Interviewer: The site is on a PadR family transcriptional regulator from Halomarina oriensis, where acidic side chains surround a small nonpolar patch. How does a minibinder satisfy the charges while covering the patch? Here are the sequences.

Target: MNQLTGFQRDLLWTVADIQPAIGQEIKRELEEEGYEVVTHGRFYPNMDELVSAGLVEKHVQVPDLRTNTYTLTDEGHRVLEERKRWEADRANPPAQVTAD

Starting binder: SPRERRRRALRIARKRISWEAEDNGGTVEEFLRAAENGELSPEGEAFIQRLILHLRLQGFSFDSDDFDEEDRQDAALIKRALQRYLGQ

In silico complex, binder last:
Amino acid sequence: MNQLTGFQRDLLWTVADIQPAIGQEIKRELEEEGYEVVTHGRFYPNMDELVSAGLVEKHVQVPDLRTNTYTLTDEGHRVLEERKRWEADRANPPAQVTAD
Amino acid sequence: SPRERRRRALRIARKRISWEAEDNGGTVEEFLRAAENGELSPEGEAFIQRLILHLRLQGFSFDSDDFDEEDRQDAALIKRALQRYLGQ
Repeated sequence: MNQLTGFQRDLLWTVADIQPAIGQEIKRELEEEGYEVVTHGRFYPNMDELVSAGLVEKHVQVPDLRTNTYTLTDEGHRVLEERKRWEADRANPPAQVTAD
Repeated sequence: SPRERRRRALRIARKRISWEAEDNGGTVEEFLRAAENGELSPEGEAFIQRLILHLRLQGFSFDSDDFDEEDRQDAALIKRALQRYLGQ
């Protein structure tokens, strides 16, 4: 299992929180949770890495709309559960997705 | 807790609806009315389908006894707007 950056982990949590969702919705949620502007050039390469790593699945759910939706895979869920346990064991690590 | 999860699911649904309404240049009330009346664009209908799938994944119920008055009003408005799609 590859190590995730902090941004990739926050991205993965955001997918888990609002899936199924399109990229714009995920970007907006990240920005609402405390990220400043999440640029196209930061967002999509990092999402593609999560898809390539098998943690996120990209779908065309409404073919006529030309937007992809994203969902969490079973492995993505397991990675987040492991992270949750890791955080509980260490007590009070920084919480990027749910700020304050 | 299951109560907190249901409330969070409702808050997320409301927030996503407001984003979609803003993208259409209108209010939440106008968007929900259009959904109720079958007047949404294909993009709006795709949004409704994503919203319904999200709510199902969360185990959400519009009729939860746990809702306070404000949440009950929000749930009722959303349920009414989605009725055309919930039997699909």

Designer: Every structure and outcome here is a computed prediction, untested by experiment. From the binder's first helix, R8, K15, R16 and D23 form salt bridges with target D17, E29, E25 and R28, respectively, while I12 and W19 add packing. From its third helix, R50 also pairs with target E25, and L53, H54 and L57 lie along the target's I18 to P20 stretch.

Interviewer: The first step is L53->E, in the binder's third helix. What happens?

Designer: It is expected to reduce affinity sharply. L53 rests against target P20, and the variant has no reliable pose. A carboxylate may replace that nonpolar contact poorly in this setting, though that is only an inference.

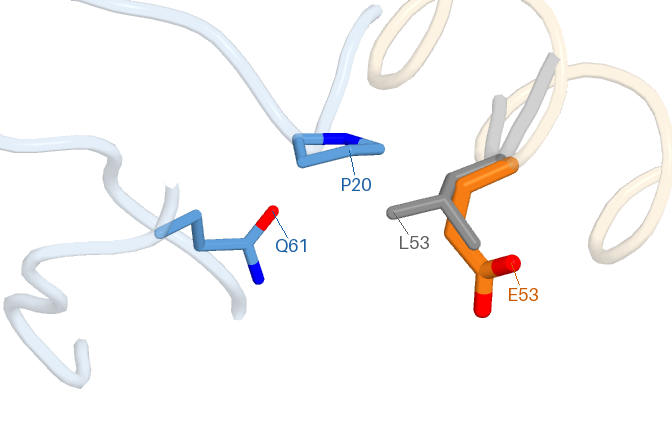
Binder L53->E near target P20 and Q61, with the old side chain gray, the new one orange and target residues blue. The close-ups each come from a single predicted structure, whose polar contacts are dashed; only those that persist from model to model count as bonds in the text.

Interviewer: What about I12->V with K15->Y, in the first helix?

Designer: The predicted effect is strongly negative. Valine shortens the side chain touching target I18, and tyrosine lacks the charge that pairs with target E29. The model cannot place this binder confidently, and either substitution could be responsible.

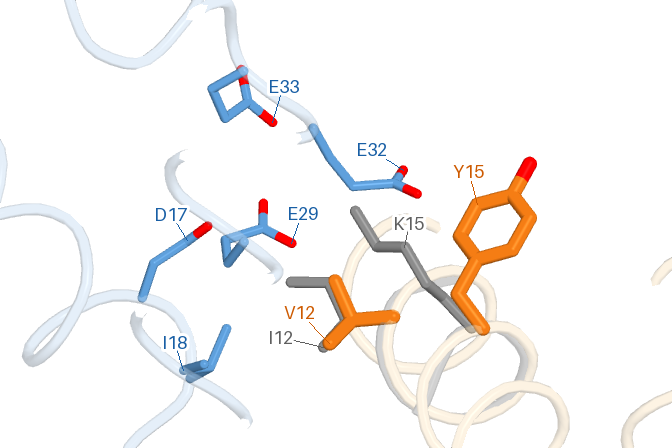
Binder I12->V and K15->Y near target I18 and E29.

Interviewer: And R50->Y together with L57->A?

Designer: That pair underperforms badly in silico, with no dependable pose. Tyrosine gives up arginine's salt bridge to target E25 and may fit differently against P20 and I22. Alanine removes most of the side chain that meets target Q19, so there are two plausible causes.

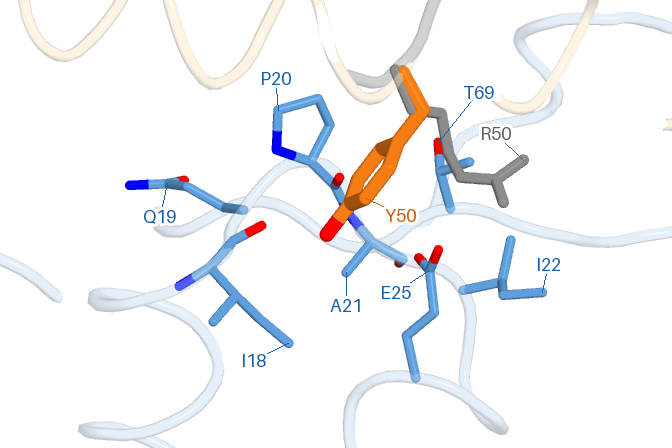
Binder R50->Y near target P20, I22 and E25.

Interviewer: How do R16->Q and E43->D fare?

Designer: The calculation heavily disfavors them and settles on no clear complex. R16 pairs with target E25 and hydrogen-bonds to the backbone of I18 and P20, whereas glutamine is shorter and neutral. Binder E43 has no stable contact, so I suspect the arginine loss, without being able to isolate it.

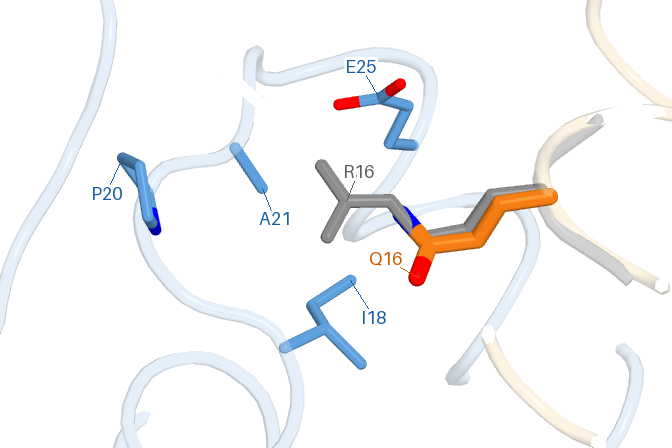
Binder R16->Q near target I18, P20 and E25.

Interviewer: What does R50->L do alone?

Designer: The binder is far less likely to bind, by the model. Leucine could in principle pack against target P20 and I22, but it offers E25 no charge. The pose becomes uncertain, suggesting that nonpolar bulk cannot stand in for this arginine.

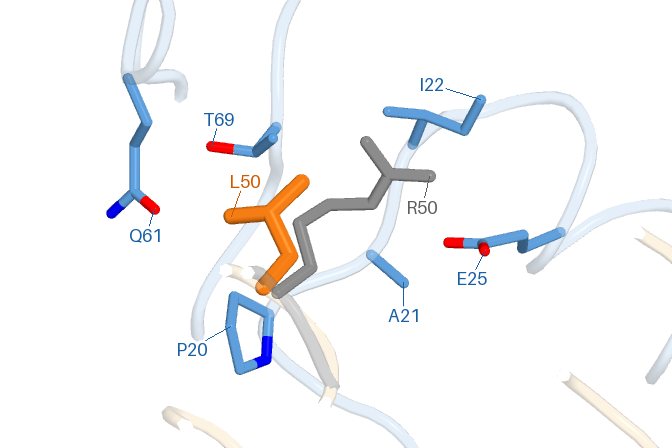
Binder R50->L near target P20, I22 and E25.

Interviewer: Next come R16->F and E43->Y.

Designer: A large drop in affinity is predicted. Phenylalanine can supply neither R16's backbone hydrogen bonds nor its salt bridge, and no trustworthy pose emerges. This fits the glutamine result, although binder position 43 again changes alongside it.

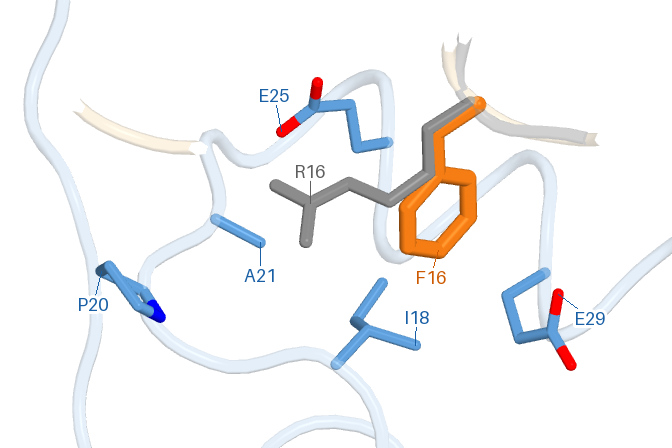
Binder R16->F near target I18, P20 and E25.

Interviewer: How about R8->Y with K15->M?

Designer: These are strongly disfavored by the calculation. Both remove positive charges, which pair with target D17 and E29, respectively. Lost attraction to an acidic surface could explain why the binder has no convincing placement, but the individual costs are unknown.

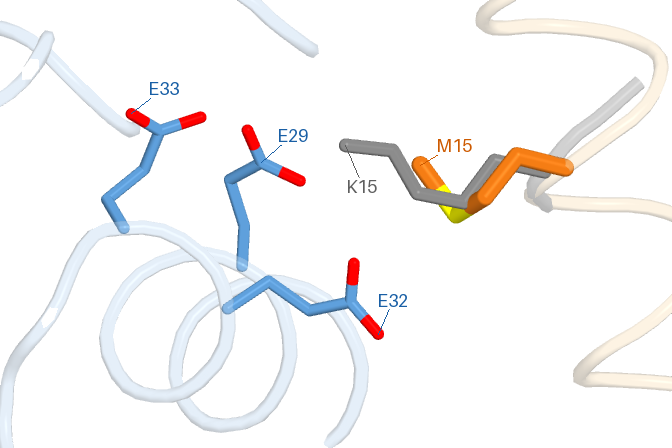
Binder K15->M near target E29, E32 and E33.

Interviewer: Back in the third helix, what comes of L57->E?

Designer: It falls far behind the running best in silico. Leucine lies against target Q19, while the glutamate variant cannot be docked with confidence. An acid may be costly to shield from water here, or may be repelled by the acidic surface.

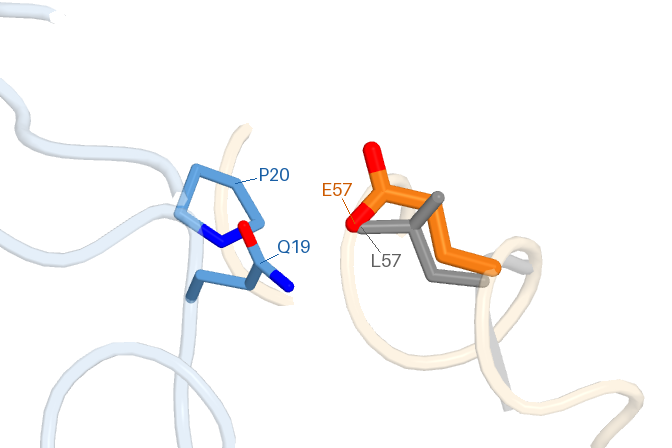
Binder L57->E near target Q19 and P20.

Interviewer: And F47->I combined with R50->H?

Designer: The predicted effect is again very negative, and the pose is unreliable. F47 only grazes target E25, whereas R50 forms a salt bridge with it. Histidine is shorter and mostly neutral, making it the likelier cause, though isoleucine could disturb the binder's own packing.

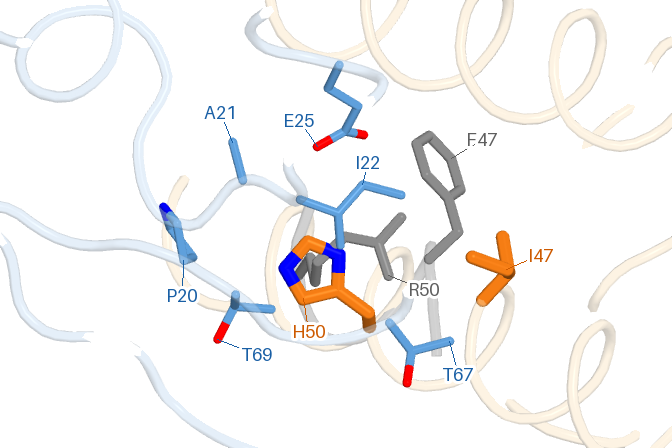
Binder F47->I and R50->H near target P20, I22 and E25.

Interviewer: What follows from H54->F and L57->M?

Designer: Together they are expected to enhance affinity, and this becomes the running best. H54 touches target I18 and hydrogen-bonds to the Q19 backbone. F54 gives up that bond but packs against both residues, while M57 keeps leucine's contact with Q19. Elsewhere, binder W19 loses touch with target E29, and binder R50 with P20. A better nonpolar fit may outweigh those losses, but neither substitution earns the credit alone.

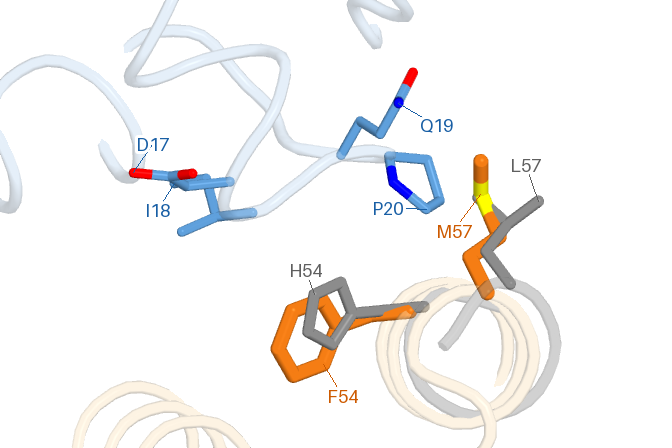
Binder H54->F and L57->M near target I18, Q19 and P20.

Interviewer: On that design, what about R8->I and F54->Y?

Designer: Binding becomes much less likely, by the model, which finds no secure pose. Isoleucine cannot form the salt bridge to target D17, and tyrosine brings a hydroxyl to the ring lying on target I18 and Q19. Either could be to blame.

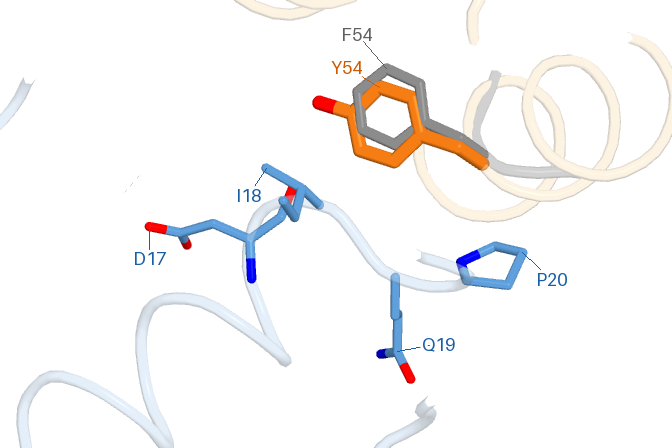
Binder F54->Y near target I18 and Q19.

Interviewer: What does E20->A do in the first helix?

Designer: It outperforms the running best in silico and is carried forward. Neither side chain makes a lasting target contact, although neighboring binder W19 regains its packing on target E29. Direct contacts do not explain the gain. Alanine may stabilize the helix, or removing an acid may ease repulsion from the target.

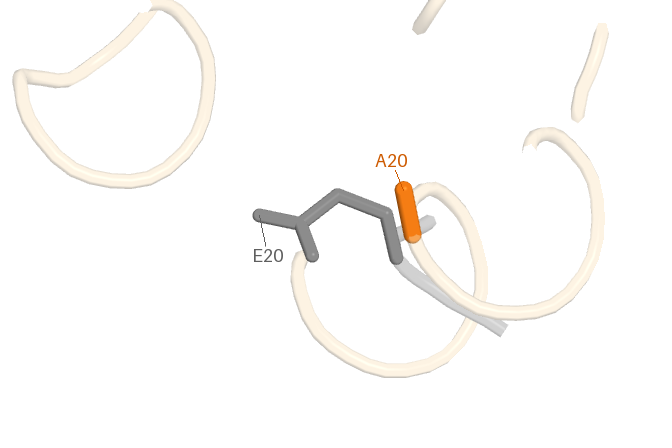
Binder E20->A, with no target residue close enough to be drawn.

Interviewer: And Q58->R, in the third helix?

Designer: Predicted affinity is essentially unchanged, so it is not kept. Glutamine just brushes target D17, while arginine hydrogen-bonds to the backbone of A16, D17 and Q19. Backbone carbonyls suit arginine, but the cost of shedding water may offset the new bonds.

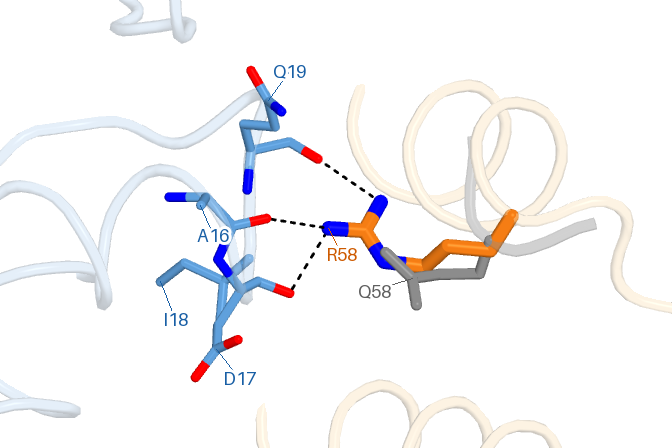
Binder Q58->R near target A16, D17 and Q19.

Interviewer: How does R50->H fare with L53->V?

Designer: The pair underperforms by a wide margin in silico. H50 still touches target A21, and it packs against and hydrogen-bonds to E25, but arginine's salt bridge and I22 contact disappear. V53 stays on target P20. Binder R16 and M57 gain packing on target E25 and P20, respectively, while W19 loses E29. A neutral hydrogen bond seems a poor replacement for the charge pair, although valine may contribute too.

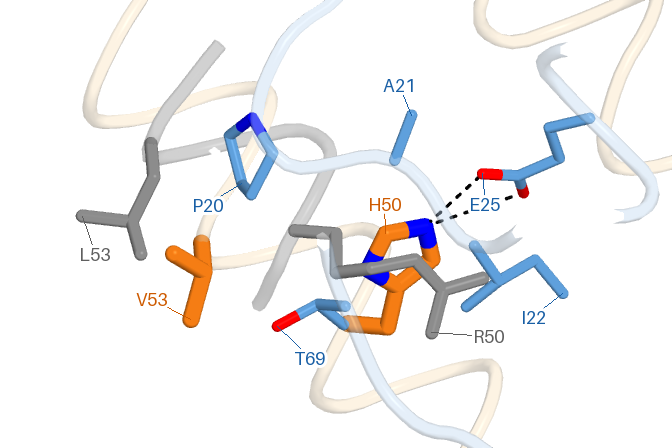
Binder R50->H and L53->V near target P20, A21, I22 and E25.

Interviewer: What about L53->E and Q58->R together?

Designer: The calculation favors the combination, which becomes the running best. E53 packs on target P20 as leucine does, and R58 again bonds to the backbone of A16, D17 and Q19. Binder D23 gains a hydrogen bond to target Q24, the backbone of binder A46 bonds to Q61, and binder P42 meets L65, while R50 leaves A21.

Interviewer: How does that square with the earlier steps?

Designer: R58 alone makes no clear difference, and E53 is strongly disfavored in the starting design, so context matters. Perhaps F54, M57, A20 and R58 support the pose enough for glutamate's methylene groups to cover the proline. The contacts do not settle it.

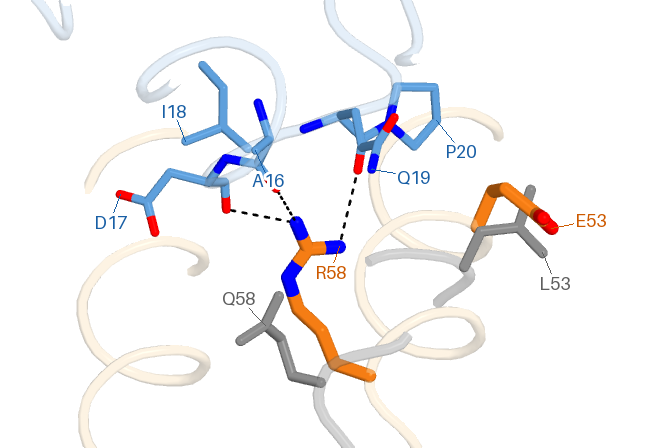
Binder L53->E and Q58->R near target A16, D17, Q19 and P20.

Interviewer: What does P42->L change, in the third helix?

Designer: The predicted effect is neutral, so proline stays. Leucine keeps the contact with target L65 and adds V62, while binder R50 regains A21. Extra nonpolar contact at this edge apparently adds little.

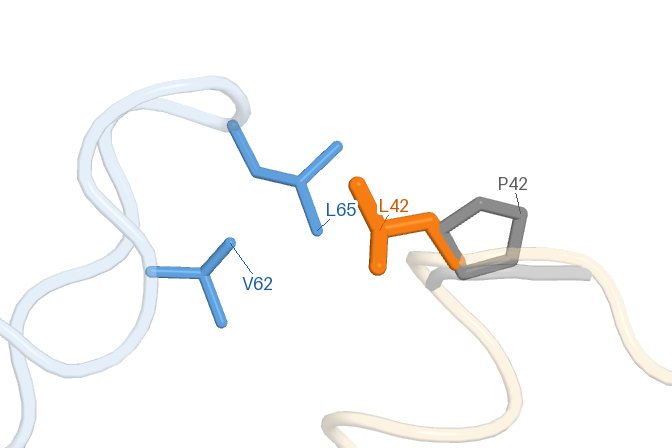
Binder P42->L near target V62 and L65.

Interviewer: Which design comes out best overall?

Designer: The one carrying E20->A, L53->E, H54->F, L57->M and Q58->R. It far outperforms the start in silico and has a confidently predicted interface.

Final binder: SPRERRRRALRIARKRISWAAEDNGGTVEEFLRAAENGELSPEGEAFIQRLIEFLRMRGFSFDSDDFDEEDRQDAALIKRALQRYLGQ

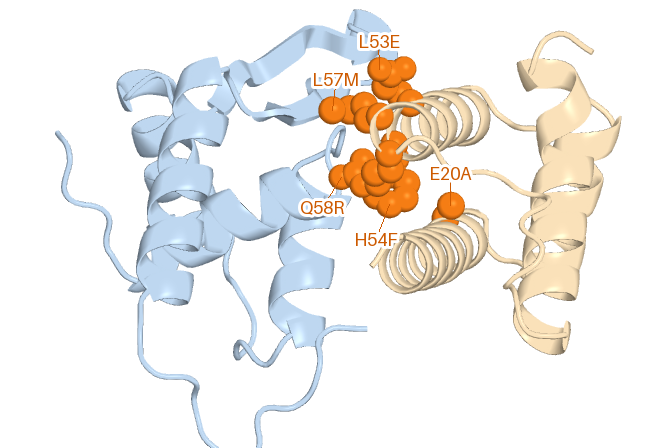
The whole final complex, with the target pale blue, the binder pale orange and side chains that differ from the start as orange spheres.

Interviewer: So what does this target want from a binder?

Designer: The predictions favor long, positive side chains facing its acids: binder R8 at target D17, K15 at E29 and E32, and R16 and R50 at E25. The evidence is firmest for R50, since the others change only in pairs. They also favor nonpolar cover, with binder I12 and F54 on target I18 and M57 on Q19, plus alanine at binder position 20. Binder W19 and D23 engage target R28 in the final model, but their importance is untested.

Binder E53 on target P20 is favored only in the later background, alongside R58 at the target backbone. The calculations argue against neutralizing the positive anchors, placing an acid at binder position 57, or assuming that extra contacts will raise predicted affinity.